Target, a Toprim domain-containing protein from a Micromonospora species: MRWRTDDERGKSFSYRWRPHPSAPWIKEKPKTDTAGFEADHYLWQLRAVRRAVRAGEPVWWPEGERDALELGRAGVVATSHHGGACKVSPEQCAWLRGAAGVVLLADRDAAGAACALRRYEGLLEHAGLRPWQVRVLRAATGKDAADHLAAGYGLADFVPVSLTTLRRKAAEYTPETAAAAGYMYVGLTVIVGGRRITL

Starting minibinder, 79 residues: SRKDRATLDVIAAIVEVKLKYPDVNITYVPPFESGEDIVILVLVRAGVDVADAVRELRRAGREIKEEEGVNVTVRPVRQ

Predicted complex (target, then binder):
């Protein structure tokens, strides 16, 4: 059964659409769009992120969806990147263009520091944010934001991490160190010419 | 521009609904009629109930109208 619209009665249209903010505009009639859905092009809770960006409110960016959920319950707008710990794309960062500020939560291990550094650098490069618009924090206890909040600590209790400390800890994240800790080493992935390339 | 910003909000709404209803095909297009600024198409196929997805997209469209002043219309259409 087919839904009828007035514009299907011989009216001419031009199509212009795109799957994410960094994609070129497509002028062809959409057929089945969902074939192009890539989890690593989007962030968790994008509508709330968009509202926070528009309102000039900070966006909190932990690693995991559980962390983002618990931060949301604590009263802030929070997102996360889909996929494994160090997989952060230029497209995900681009969603934060125009944000007044971003609060990065780094997990307390070397992989967490590497991921936070990638998000930091991606925000500067792909969201056009300045260094003073991005804060890096860590949990006061436990590994992550969810542990911190579950232990009864609040938003004000997160501990600042200097960029010098962040870079030093991230340098400990190597293929050898990741393998010894039981992690998969994950390089920075970028989109070039519509292809995903791991650096 | 206000319409360019609202387009990002429409994409965000589509992504959230698509994550919740992965079998529902959703995209957006330019307007068909005066009084529309952005149109969300919900591509209906046999065996897929789109009612909840359409309801949620229409809610998001009303929110975007309040936030950006841009008219967002949701149109379920046969594939």

The target site combined an arginine-rich helix (Arg47, Arg50, Arg51, Arg54) with hydrophobic and aromatic residues such as Tyr15, Trp25, Phe37, Leu46 and Trp95. All structures and binding effects here are model predictions, not experimental findings. Each variant was compared with the parent sequence, the best design up to that point.

## A12F+V77Q

Binder Ala12, in the first helix, rested against target Leu46 and Arg47, while Val77, in the third strand, had no lasting contact. Together the changes conferred greatly diminished predicted binding. No reliable pose emerged. A phenyl ring may not fit where a methyl sat, although neither change was tested alone.

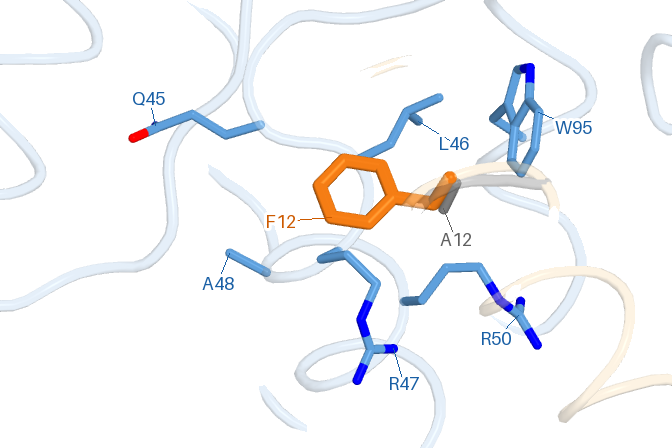
A12F on the parent's pose near target Leu46 and Arg47, with the old side chain gray, the new one orange and target residues blue. Each close-up shows one of several predicted models, with close polar atoms joined by dashes; some don't hold up in repeat predictions, and the text doesn't count them.

## N25D+E63R

Binder Asn25, in a loop, grazed target Thr32 and Thr34, and Glu63, in the second helix, formed salt bridges with target Arg47 and Arg51. The variant was predicted to bind less strongly. It docked differently, and neither new residue held a contact. Placing a positive charge opposite arginines was a plausible cause.

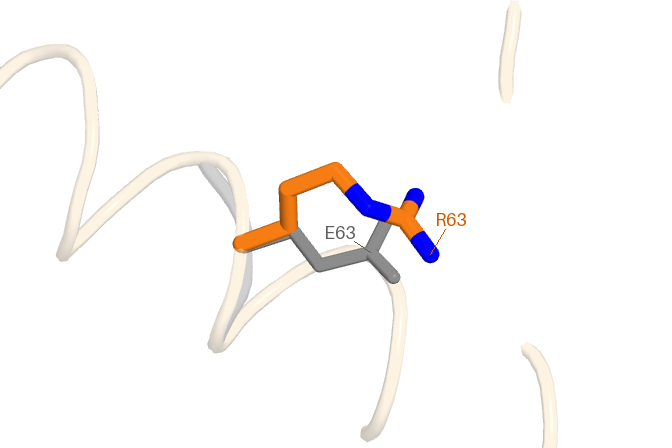
E63R, with no target residue close enough to draw.

## L19I+E63K

Binder Leu19, in the first helix, lay against target Phe37, and Glu63 paired with target Arg47 and Arg51. With both replaced, the binder appeared to underperform the parent in the model. In an altered pose, Ile19 met target Val192 and Lys63 had no stable partner. Charge reversal again fit the result, but the isoleucine may have contributed.

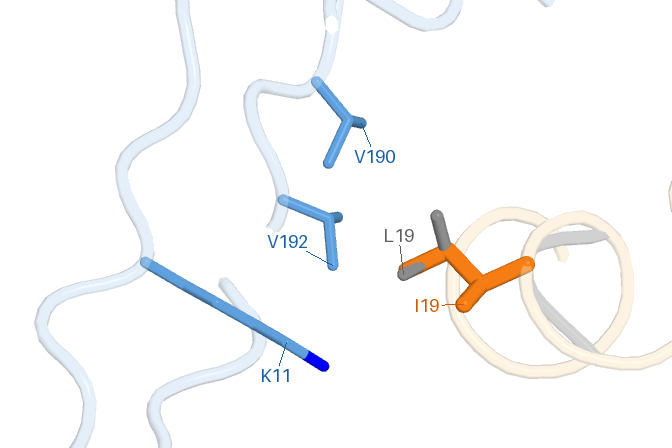
L19I with target Lys11, Val190 and Val192.

## P76Y+R78Y

Binder Pro76 and Arg78, in the third strand, made no persistent target contact. The variant's predicted hold on the target was essentially unchanged. Neither tyrosine found a partner, suggesting that these positions lay outside the interface.

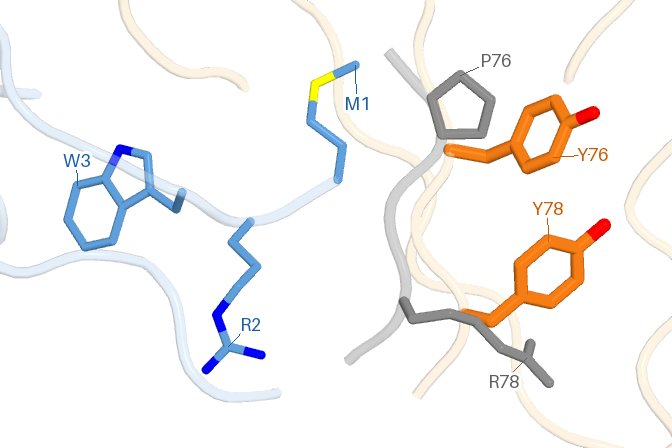
P76Y+R78Y near target Met1, Arg2 and Trp3.

## E16Q

Binder Glu16, in the first helix, packed against target Gln45 and Arg47 and hydrogen-bonded to the backbone of Leu46 and Arg47. This change severely impaired predicted binding, leaving no credible pose. Glutamine is similar in size but neutral, so the charged carboxylate, a strong acceptor for backbone NH groups, was probably essential.

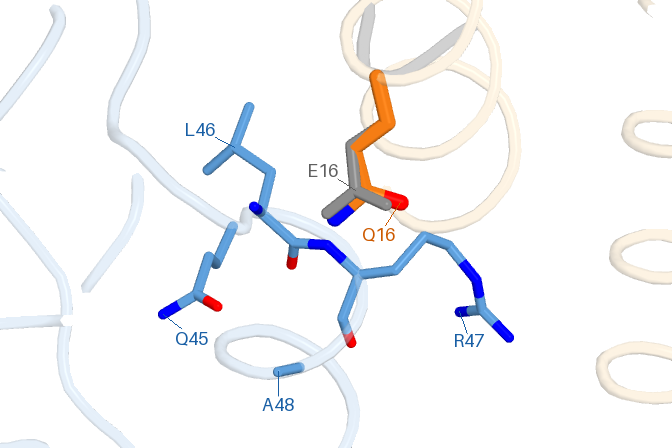
E16Q on the parent's pose beside target Gln45, Leu46 and Arg47.

## R75Y

Binder Arg75, in the third strand, had no regular target partner. Carrying tyrosine there, the binder was about level with the parent in computed binding. Tyr75 only brushed target Arg4. Binder Glu33 gained a salt bridge to that arginine while Leu19 left target Phe37, and these small shifts may have offset each other.

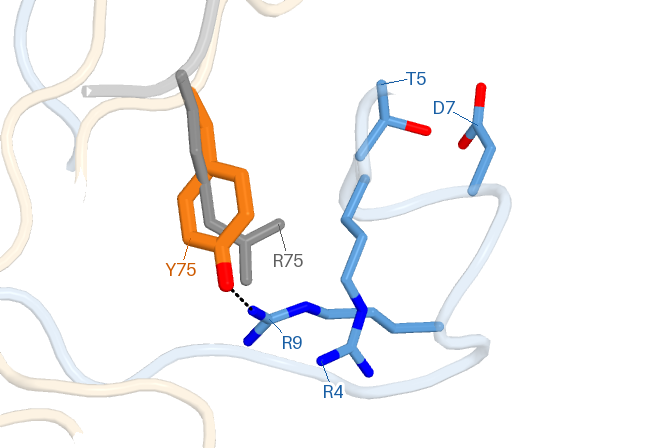
R75Y near target Arg4, Thr5, Asp7 and Arg9.

## D9N+A13I

In the binder's first helix, Asp9 formed salt bridges with target Arg47, Arg50 and Arg54, and Ala13 lightly touched Arg47. The pair of changes conferred far weaker predicted binding. The model found no convincing pose. Either the lost charge or the added branched bulk beside Arg47 could have been responsible.

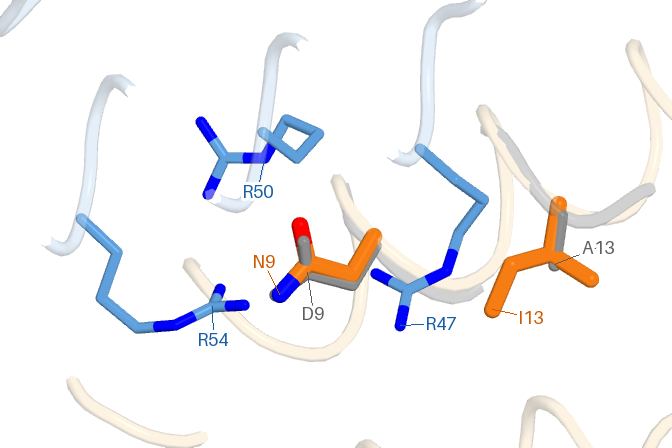
D9N+A13I on the parent's pose with target Arg47, Arg50 and Arg54.

## V24T+R78F

Neither binder Val24, in a loop, nor Arg78 kept in touch with the target. The variant was expected to bind about as strongly as the parent. Both new residues stayed unengaged, and the Leu19 contact with target Phe37 lapsed again without evident cost.

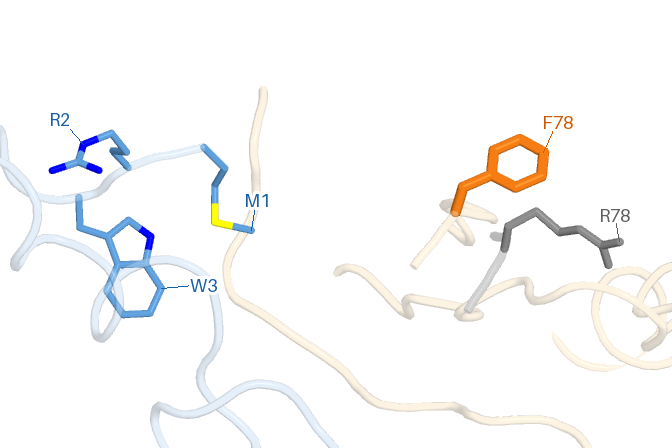
R78F near target Met1, Arg2 and Trp3.

## I11V

Binder Ile11, in the first helix, sat against target Trp95. With valine in place, the binder appeared to fall short of the parent in predicted binding. Val11 still reached Trp95, but the pose shifted. Binder Asp4 and Leu8 gained contacts, while Thr27 and Val29 lost target Pro30 and Val29 also lost Tyr15. Isoleucine's extra carbon may have positioned the helix so that the first strand could also dock.

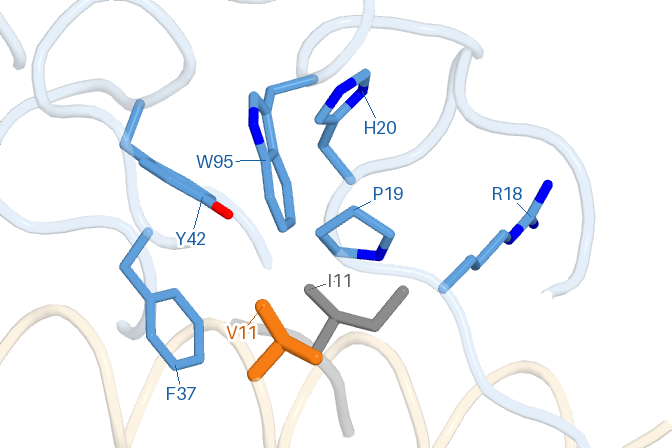
I11V with target Pro19, Phe37, Tyr42 and Trp95.

## K18Y

Binder Lys18, in the first helix, had no consistent target contact. In the tyrosine variant, the modelled hold on the target was much weaker. No dependable pose was found. The parent's contacts did not explain this, though a rigid ring might crowd nearby target Phe37.

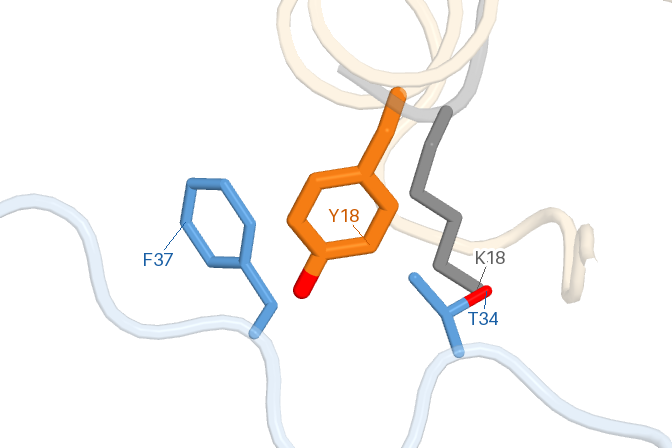
K18Y near target Thr34 and Phe37.

## A13W

Binder Ala13 only skimmed target Arg47. Introducing tryptophan sharply impaired predicted binding. No trustworthy pose remained. As with isoleucine at this position earlier, a larger side chain may have obstructed the arginine that the binder's acidic residues engaged.

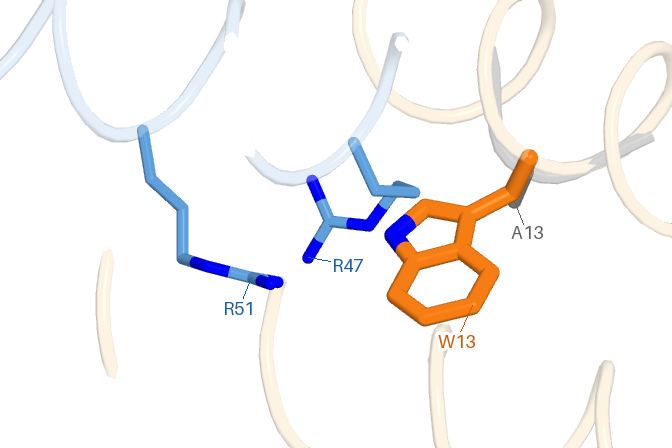
A13W on the parent's pose beside target Arg47 and Arg51.

## L19Y

Binder Leu19 packed against target Phe37. Carrying tyrosine instead, the binder was improved in predicted binding, and this variant became the parent sequence. Tyr19 made only a glancing contact with target Glu65, and binder Val29 lost target Pro30. A longer, polar-tipped ring may suit this spot, but the contacts did not clearly account for the gain.

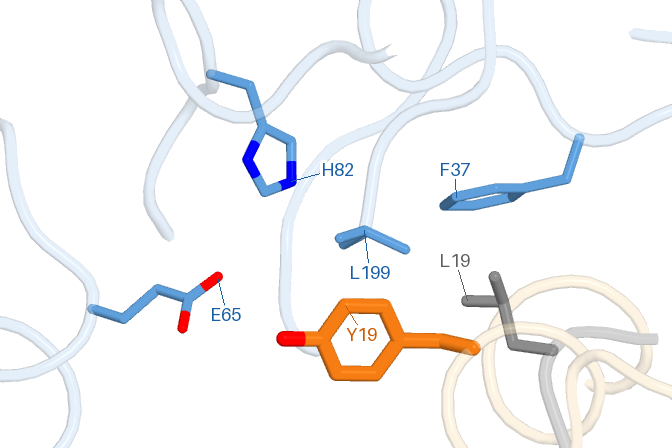
L19Y with target Phe37, Glu65, His82 and Leu199.

## D4E+P30A

Binder Asp4, early in the first helix, had no steady partner, and Pro30, in the loop after the first strand, rested on target Tyr15. The changes conferred improved predicted binding, and both were carried forward with Tyr19.

Glu4 brushed target Arg16 and Trp25, and Ala30 formed a backbone-to-backbone hydrogen bond with Arg16. Binder Thr7, Lys18 and Val29 gained packing on target Trp25, Phe37 and Trp3, respectively. Unlike proline, alanine has a backbone NH to donate, which could explain the gain, although the two changes were never separated.

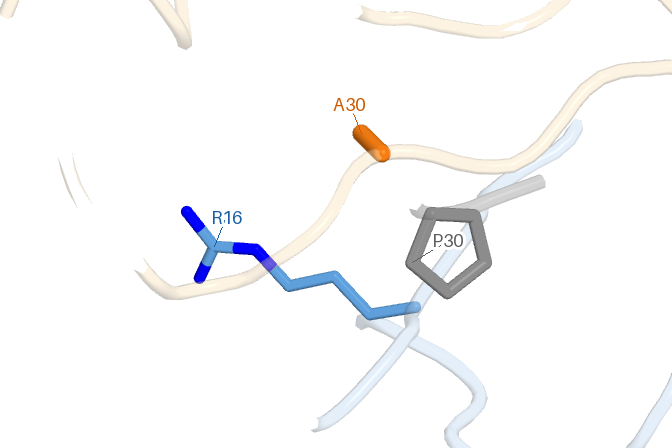
P30A with target Arg16.

## I26V+E67D

Binder Ile26, in the first strand, grazed target Phe37, and Glu67, in the second helix, formed salt bridges with target Arg47, Arg51 and Arg54. The variant was predicted to bind less strongly than the parent. Val26 brushed target Asp33 and Thr34, and Asp67 kept only Arg54. The pose shifted, bringing new contacts elsewhere but costing binder Asp9 its bridge to Arg47. Aspartate may have been too short to span the arginines, though I26V could have shared the blame.

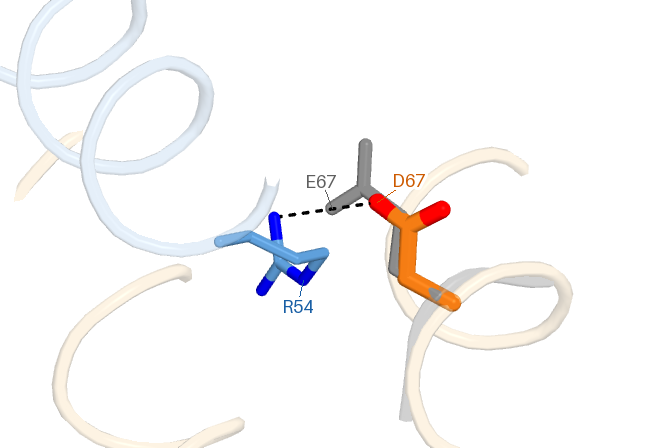
E67D with target Arg54.

## I14V

Binder Ile14, in the first helix, leaned on target Phe37. With valine there, the binder appeared to roughly match the parent in computed binding. Val14 kept that contact, although binder Val15 lost target Leu46. The smaller hydrophobic side chain seemed sufficient.

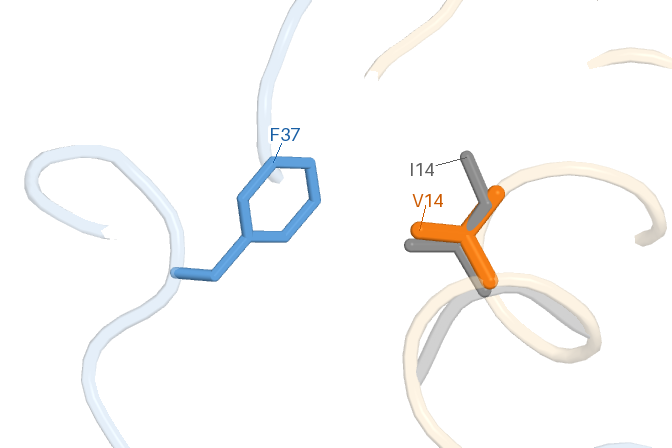
I14V with target Phe37.

## E33W

Binder Glu33, in a loop, lightly touched target Ser12, Phe13 and Ser14. The variant's predicted hold on the target was about the same. Trp33 packed against Phe13, but this apparently peripheral aromatic contact brought no clear benefit.

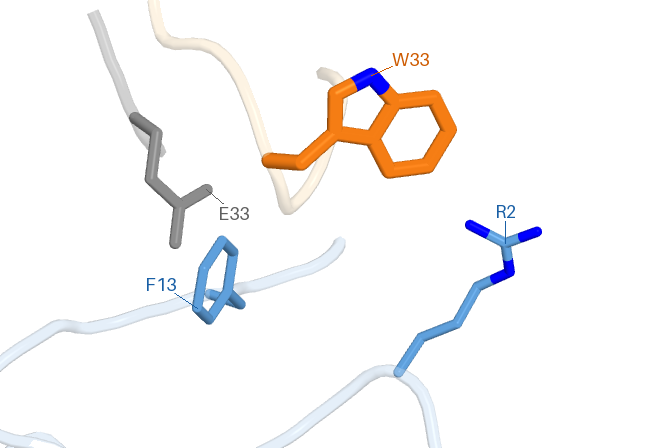
E33W with target Arg2 and Phe13.

## Final design and target preferences

The best design carried D4E+L19Y+P30A: SRKERATLDVIAAIVEVKYKYPDVNITYVAPFESGEDIVILVLVRAGVDVADAVRELRRAGREIKEEEGVNVTVRPVRQ

Its predicted binding was far better than that of the start. In its confidently modelled interface, binder Tyr19 packed against target Trp44, and Phe32 joined Ala30 in backbone hydrogen bonding, pairing with target Ser14.

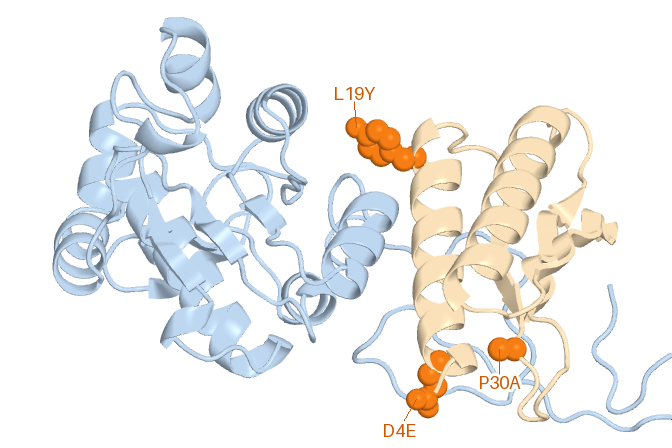
The final complex, with the target pale blue, the binder pale orange and the changed side chains as orange spheres.

The predictions favored acidic binder residues facing the target's arginine-rich helix: Asp9, Glu63, Glu67 and especially Glu16, which also bonded to the target backbone. Variants that neutralized, reversed or shortened these fared worse, though only E16Q was tested alone. Small residues were favored at binder positions 12 and 13, isoleucine over valine at 11, and tyrosine over leucine at 19, while position 14 accepted isoleucine or valine. A free backbone NH at position 30 appeared useful beside target Arg16. The predictions argued against tyrosine at 18, and showed no advantage for aromatic residues at 33, 75, 76 or 78.